Client: My target is a protein-tyrosine-phosphatase from Betaproteobacteria.

Target sequence: MFKILLVCMGNICRSPLAASVMHAEVARRQLADRVALDSAGTLGAHQGEKADRRAVALAQERGYDQILRERARKVIDEDFDRFDLILAMDRDNLGQLQRICPEHHQHKLHLFLEYAGVEERSEVPDPYYGNAAGFETVLRLCEQGVDGVLRRVVQTW

Starting binder, an 85-residue minibinder: MFDIREEVRKVFDKFKEFLYEEYRKGYERYLKRAVKHMVYEILYKLSEKGVDLEETAKVALEVLEEELNGEEQIKYVREVIEEIR

Computed backbone of the complex, before any changes:
């Protein structure tokens, strides 16, 4: 089982959207017996909370219903052992992970869109302060990123 | 009738350990980002309850100045509130 962790700041907008997309694509590509995933945040303020209502509304509209099962949590030390690949939504998330990640696990940390080979940009913008268009941009980038990640992971098999 | 001050404290309580940690470590960028997230959540939550922006900003500043120990944290709170207004 190859294990992927998707990380943003609060684990209520970007990483839940990315996780819901990845759950759908793992199922669609018949990878559920070979790929497992979770999401987490660098900030614990939302521990136990549902994803942001704006993210939930958009994900449900597009058929990504797994977002309803997402609950926010902070990254814990055990995550660096348990996960094979840890993907940060932006460089601040990556920097926070690098601060707490043991040296021998640092190779697991990557920027999500960069690892996926998405050329348009290397970071998923934080939609928290914006409007619906910001959430739509995030979802589109998550779809591209998930596609790239899964193709790259499968290629190494 | 809900208590505006208590709603502000509820949001602050969610962030206070992280704010303390980043303040203690001196990581200004991460502290500023966390403060911004906290202030926006306060404003959005109270707006959903029908509290106007100016009243929310005033009460948030009062409560957060009571709760925060460092002048830099309070400075960032004021900066974020001014950006939103």
């Amino acid at each position: 089982m190859f294990k992927i962790l998707l990380v943003c700041m609060g684990n209520i907008c970007r990483s839940p959207l990315a996780a819901s997309v990845m759950h759908a694509e793992v199922a669609r590509r018949q990878l559920a017996d070979r790929v497992a995933l979770d999401s987490a945040g660098t900030l614990g303020a939302h521990q136990g909370e549902k994803a942001d209502r704006r993210a939930v509304a958009l994900a449900q509209e597009r058929g990504y219903d797994q977002i309803l099962r997402e609950r926010a949590r902070k990254v814990i030390d055990e995550d660096f052992d348990r996960f094979d690949l840890i993907l940060a939504m932006d460089r601040d998330n990556l920097g926070q992970l690098q601060r707490i990640c043991p040296e021998h696990h640092q190779h697991k940390l990557h920027l999500f869109l960069e690892y996926a080979g998405v050329e348009e940009r290397s970071e998923v913008p934080d939609p928290y302060y914006g409007n619906a268009a910001g959430f739509e941009t995030v979802l589109r980038l998550c779809e591209q990123g998930v596609d790239g990640v899964l193709r790259r992971v499968v290629q190494t098999w | 009738m809900f208590d505006i001050r208590e709603e502000v404290r509820k949001v602050f309580d969610k962030f206070k350990e992280f704010l303390y940690e980043e303040y203690r470590k001196g990581y200004e960028r991460y502290l500023k980002r966390a403060v911004k997230h906290m202030v926006y959540e306060i404003l959005y939550k109270l707006s959903e309850k029908g509290v106007d922006l100016e009243e929310t900003a005033k009460v948030a500043l009062e409560v957060l100045e009571e709760e925060l120990n460092g002048e830099e944290q309070i400075k960032y709170v004021r900066e974020v509130i001014e950006e939103i207004r």

What is the site like?

Consultant: It is mostly loops, carrying the target's Met9, Leu43, His46, Tyr128 and Tyr129, with charged residues such as Glu49, Asp92 and Asp126 nearby. Two binder helices lie against it. Every structure and binding effect here is computed, not measured.

Client: How would binding shift if the binder took on glutamate 48 to aspartate?

Consultant: It is predicted to strengthen. This second-helix position keeps its salt bridge to the target's Arg53, perhaps better placed with a shorter side chain, and binder Tyr30 gains contact with the target's Gly95. This mutant becomes the parent sequence.

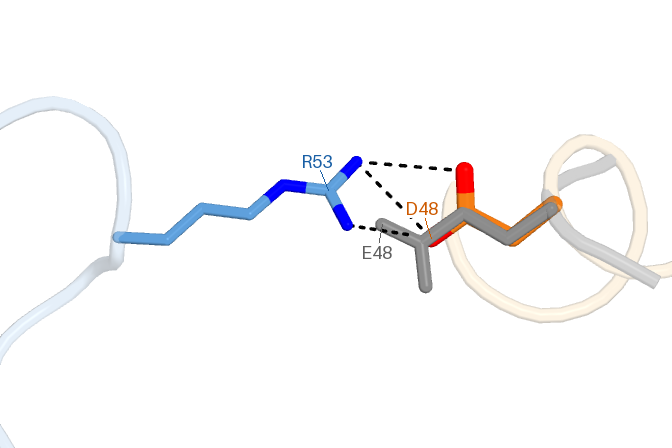
Glutamate 48 to aspartate beside the target's Arg53, with the old side chain gray, the new one orange and target residues blue. Each close-up shows one of several predicted models, with close polar atoms joined by dashes; the text follows the consensus of the predictions, so the two can differ.

Client: Is arginine 33 to glutamate worth synthesizing for tighter binding?

Consultant: No, it is predicted to bind far worse. Arg33, on the second helix, forms salt bridges with the target's Asp90, Asp92 and Asp126. Glutamate loses them all and puts negative charge near the latter two, which probably repel it.

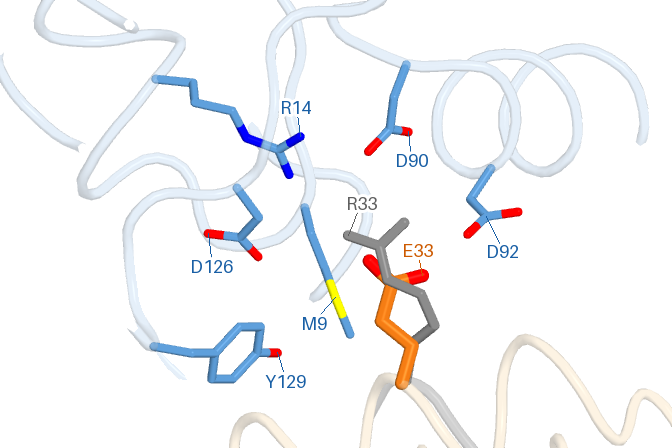
Arginine 33 to glutamate, with the target's Asp90, Asp92 and Asp126.

Client: Is phenylalanine 15 to valine an upgrade or a downgrade?

Consultant: A large predicted downgrade. Phe15, on the first helix, rests against the target's Leu43 and Ala45. The mutant yields no reliable complex; valine may be too short to cover that greasy patch.

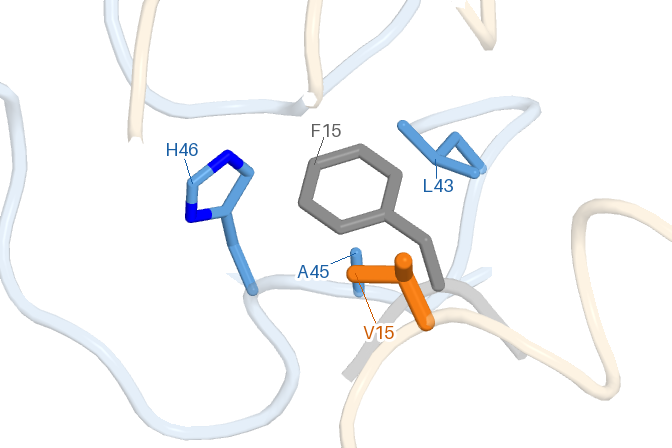
Phenylalanine 15 to valine, overlaid on the parent's pose near the target's Leu43 and Ala45.

Client: What is the expected outcome of histidine 37 to asparagine?

Consultant: Probably much diminished binding. From the second helix, His37 touches the target's Met9, His46 and Tyr128 and hydrogen-bonds to His46. Asparagine leaves the binder's placement uncertain, suggesting that a small polar group cannot replace the ring.

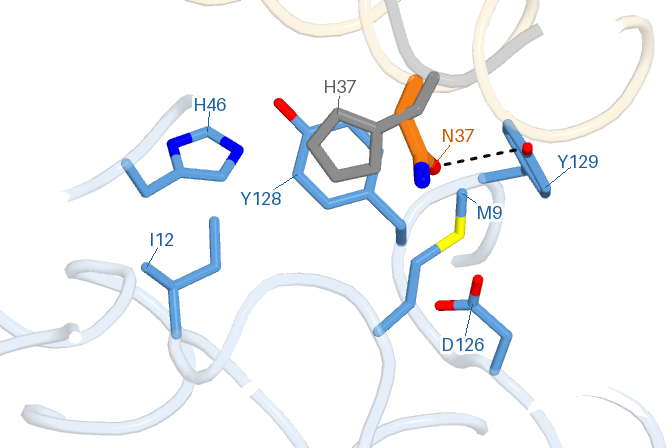
Histidine 37 to asparagine, with the target's Met9, His46 and Tyr128.

Client: Does glutamate 41 to lysine increase binding, decrease it or leave it unchanged?

Consultant: Predicted binding decreases sharply. Glu41, on the second helix, sits near the target's like-charged Glu49, while lysine pairs with it and touches the target's His46. Those gains don't explain the loss, though farther away binder Tyr30 trades the target's Gly95 and Arg99 for Met9 and Thr42, hinting at a shifted fit.

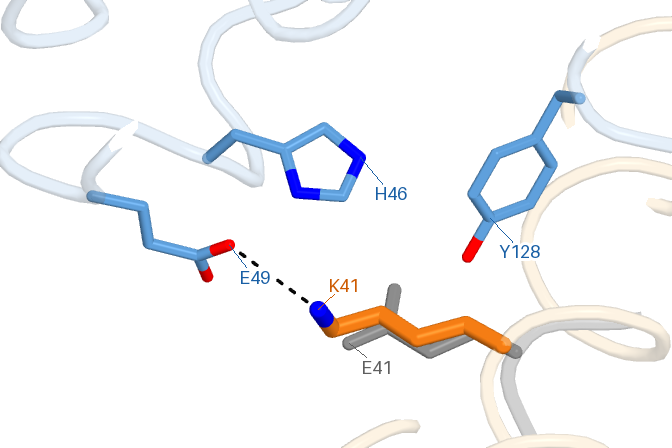
Glutamate 41 to lysine, with the target's His46 and Glu49.

Client: Tell me whether phenylalanine 15 to glutamate affects binding.

Consultant: It seems to: modelled binding weakens greatly, and no dependable pose emerges. A charge presumably suits the target's Leu43 and Ala45 poorly compared with a nonpolar ring.

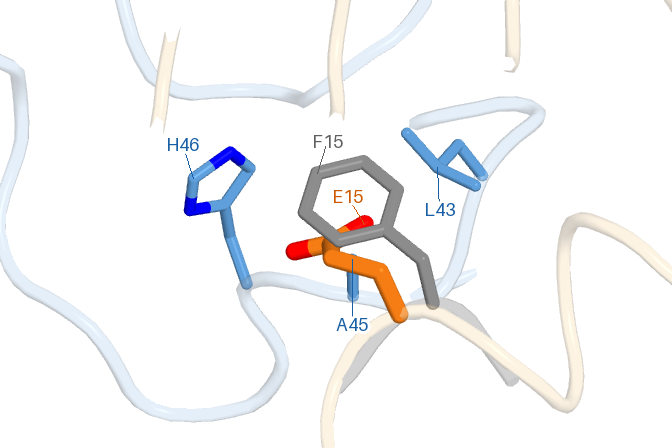
Phenylalanine 15 to glutamate, overlaid on the parent's pose near the target's Leu43 and Ala45.

Client: How would binding shift with lysine 14 to tryptophan?

Consultant: It is expected to weaken severely. Lys14, on the first helix, lies against the target's Ala45 and forms a salt bridge with its Glu49. Tryptophan is bulky and uncharged, which may be why the mutant finds no convincing position.

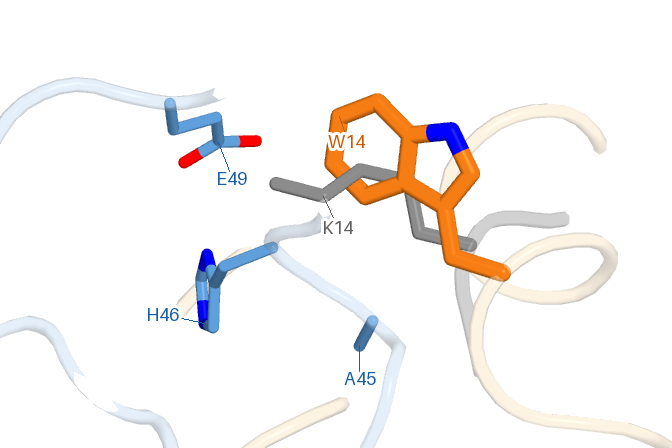
Lysine 14 to tryptophan, with the target's Ala45 and Glu49.

Client: Is histidine 37 to tyrosine worth making?

Consultant: No, it is predicted to bind much worse. Tyrosine still touches the target's Met9 and Tyr128, but leaves His46 to hydrogen-bond with Asp126 and touch Tyr129. Binder Tyr44 also loses the target's Tyr128. Accommodating the hydroxyl may pull the helix out of place.

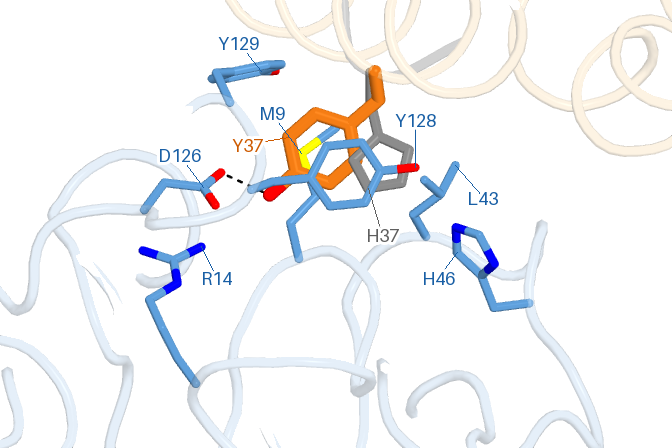
Histidine 37 to tyrosine, with the target's Met9, His46, Asp126 and Tyr128.

Client: Is tyrosine 44 to leucine an upgrade or a downgrade?

Consultant: A predicted downgrade. Tyr44, on the second helix, leans on the target's Tyr128 and hydrogen-bonds to its backbone. Leucine only grazes the target's Arg54, apparently lacking both the reach and the hydroxyl needed.

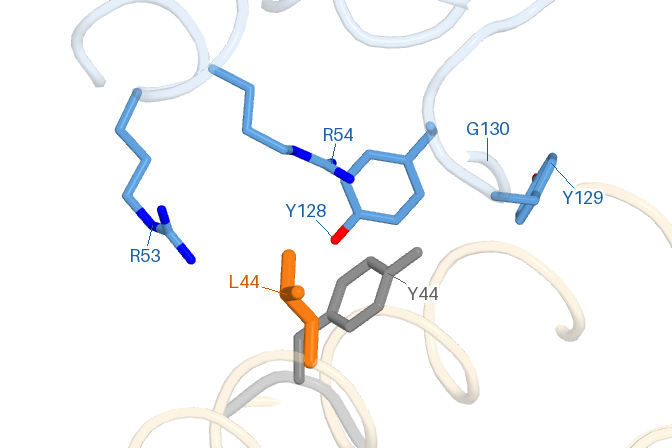
Tyrosine 44 to leucine, with the target's Arg54 and Tyr128.

Client: What should I expect from aspartate 48 to alanine?

Consultant: Probably far poorer binding. Alanine cannot form the salt bridge to the target's Arg53, and the modelled complex becomes unreliable. An acid seems useful here.

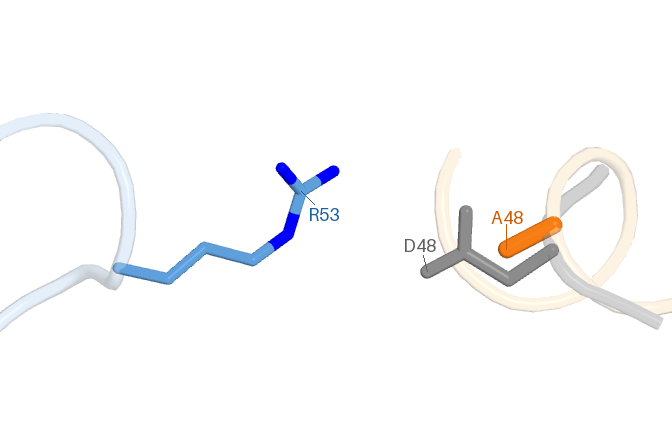
Aspartate 48 to alanine, with the target's Arg53.

Client: How would you classify the effect of lysine 14 to isoleucine?

Consultant: As a large decrease in predicted binding, with no trustworthy pose. Like tryptophan, isoleucine offers nonpolar surface for the target's Ala45 but no charge for its Glu49, so that pairing probably matters.

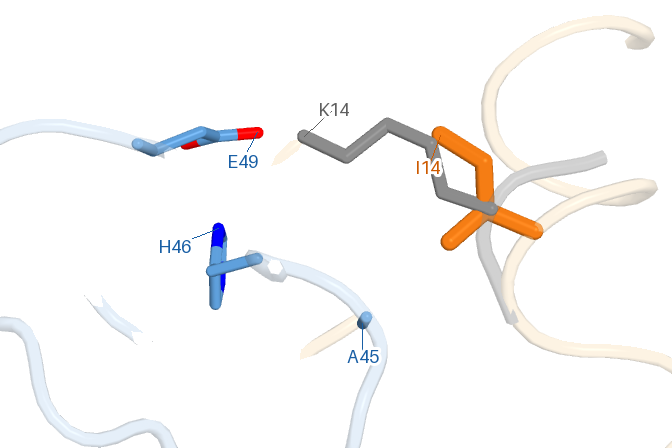
Lysine 14 to isoleucine, with the target's Ala45 and Glu49.

Client: Does histidine 37 to phenylalanine affect binding?

Consultant: It seems to: predicted binding improves. Phenylalanine gives up the hydrogen bond but keeps touching the target's Met9, His46 and Tyr128, and adds Gly10, Ile12 and Leu43. Binder Glu41 now hydrogen-bonds to the target's His46. This largely nonpolar pocket appears to prefer a ring without tyrosine's hydroxyl. The substitution joins Asp48 in the parent sequence.

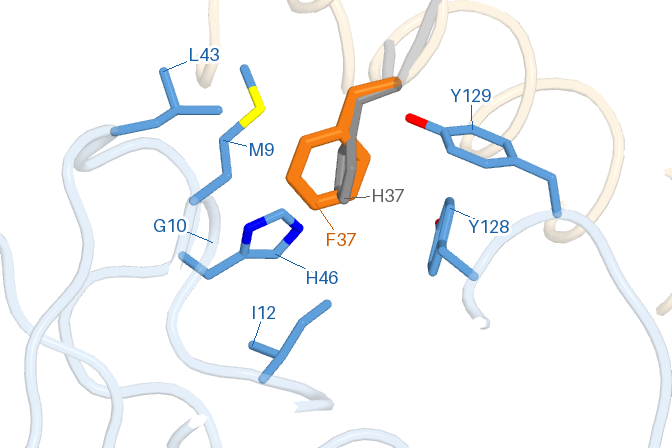
Histidine 37 to phenylalanine, with the target's Met9, Gly10, Ile12, Leu43, His46 and Tyr128.

Client: What would phenylalanine 15 to tryptophan do to binding?

Consultant: It is predicted to weaken drastically, with no settled pose. The larger ring may not fit against the target's Leu43 and Ala45. Taken with valine and glutamate, this suggests that both size and chemistry count.

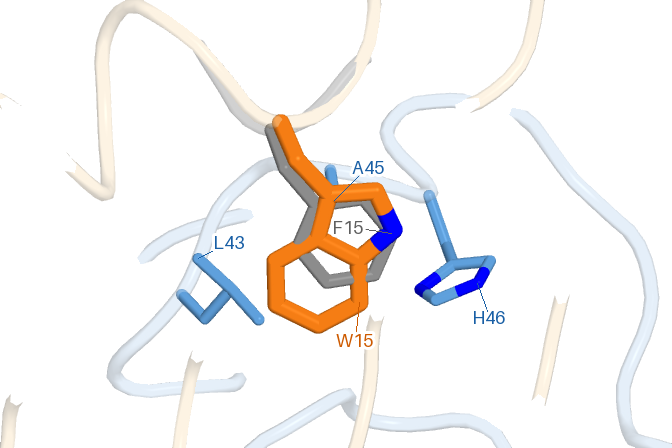
Phenylalanine 15 to tryptophan, overlaid on the parent's pose near the target's Leu43 and Ala45.

Client: Is glutamate 41 to aspartate worth synthesizing?

Consultant: Probably not; predicted binding is about the same. Aspartate keeps the hydrogen bond to the target's His46, exchanging packing there for a hydrogen bond to its Tyr128. Either acid seems to serve, and the parent sequence retains Glu41.

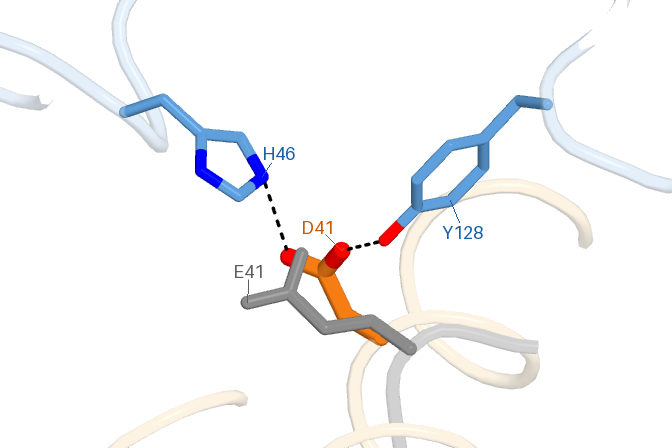
Glutamate 41 to aspartate, with the target's His46 and Tyr128.

Client: Is aspartate 52 to serine an upgrade or a downgrade?

Consultant: Neither; a sideways move in the predictions. Neither side chain at this binder loop position makes lasting contact with the target. Binder Glu22 switches partners from the target's Arg99 to Lys74, without evident benefit. The parent sequence stands.

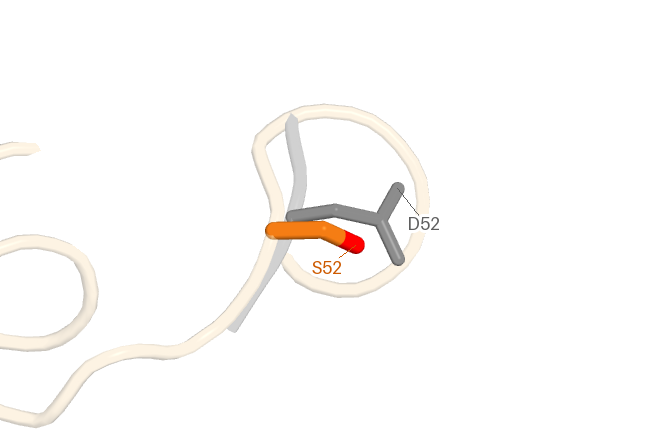
Aspartate 52 to serine, with no target residue close enough to draw.

Client: What is the expected outcome of phenylalanine 37 to methionine?

Consultant: Probably much reduced binding. Methionine still touches the target's His46 and Tyr128 and gains a backbone hydrogen bond to Tyr129, but loses Met9, Gly10, Ile12 and Leu43. A flexible nonpolar chain apparently fills the pocket less well than a flat ring.

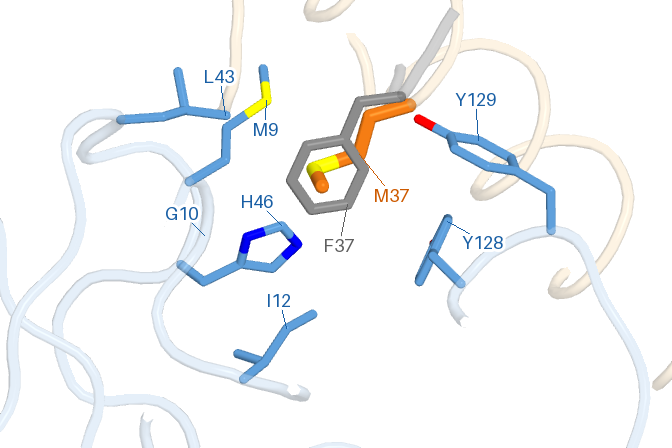
Phenylalanine 37 to methionine, with the target's Met9, Gly10, Ile12, Leu43, His46 and Tyr128.

Client: How would you classify alanine 34 to valine?

Consultant: Predicted binding decreases. Ala34, on the second helix, just brushes the target's Met9, whereas valine presses on both Met9 and Leu43. However, binder Arg33 loses its salt bridge to the target's Asp126, and binder Lys14 leaves the target's Ala45. The extra bulk may displace its neighbors.

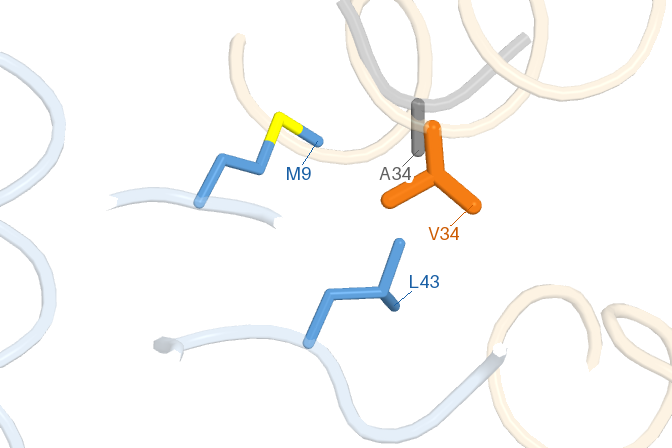
Alanine 34 to valine, with the target's Met9 and Leu43.

Client: Tell me whether alanine 34 to asparagine affects binding.

Consultant: It seems to: computed binding weakens greatly, and the binder cannot be placed with confidence. Asparagine is larger than alanine and polar, probably an awkward combination so near the target's Met9.

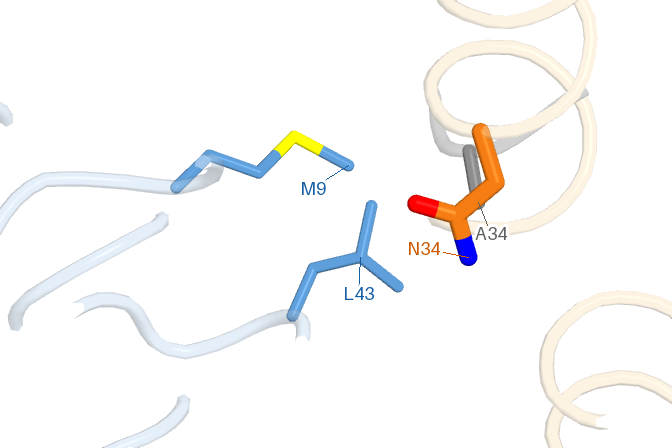
Alanine 34 to asparagine, with the target's Met9 and Leu43.

Client: Which design comes out best overall?

Consultant: The one combining glutamate 48 to aspartate with histidine 37 to phenylalanine. It is predicted to bind far better than the starting binder, with a confidently modelled interface.

Final sequence: MFDIREEVRKVFDKFKEFLYEEYRKGYERYLKRAVKFMVYEILYKLSDKGVDLEETAKVALEVLEEELNGEEQIKYVREVIEEIR

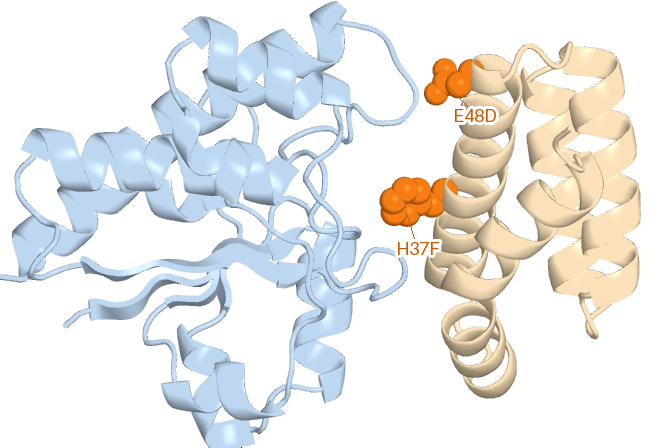
The whole final complex, with the target pale blue, the binder pale orange and side chains that differ from the start as orange spheres.

Client: So what does this target want from a binder?

Consultant: The predictions favor phenylalanine at binder position 37, in the pocket around the target's Met9, Ile12, Leu43 and Tyr128, and another at 15, against Leu43 and Ala45. They favor tyrosine at 44 for the target's Tyr128, and a small alanine at 34.

Among charged residues, they favor Arg33 facing the target's aspartate cluster, Lys14 facing its Glu49, and an acid at 41 by its His46. Aspartate is preferred at 48, although its salt bridge to the target's Arg53 is not among the final model's contacts.

They argue against reversing the charge at binder positions 33 or 41, removing it at 14 or 48, enlarging 34, and swapping the favored rings for side chains that are smaller, bulkier, more flexible or more polar. An added contact is no guarantee of better predicted binding, especially when existing ones are lost.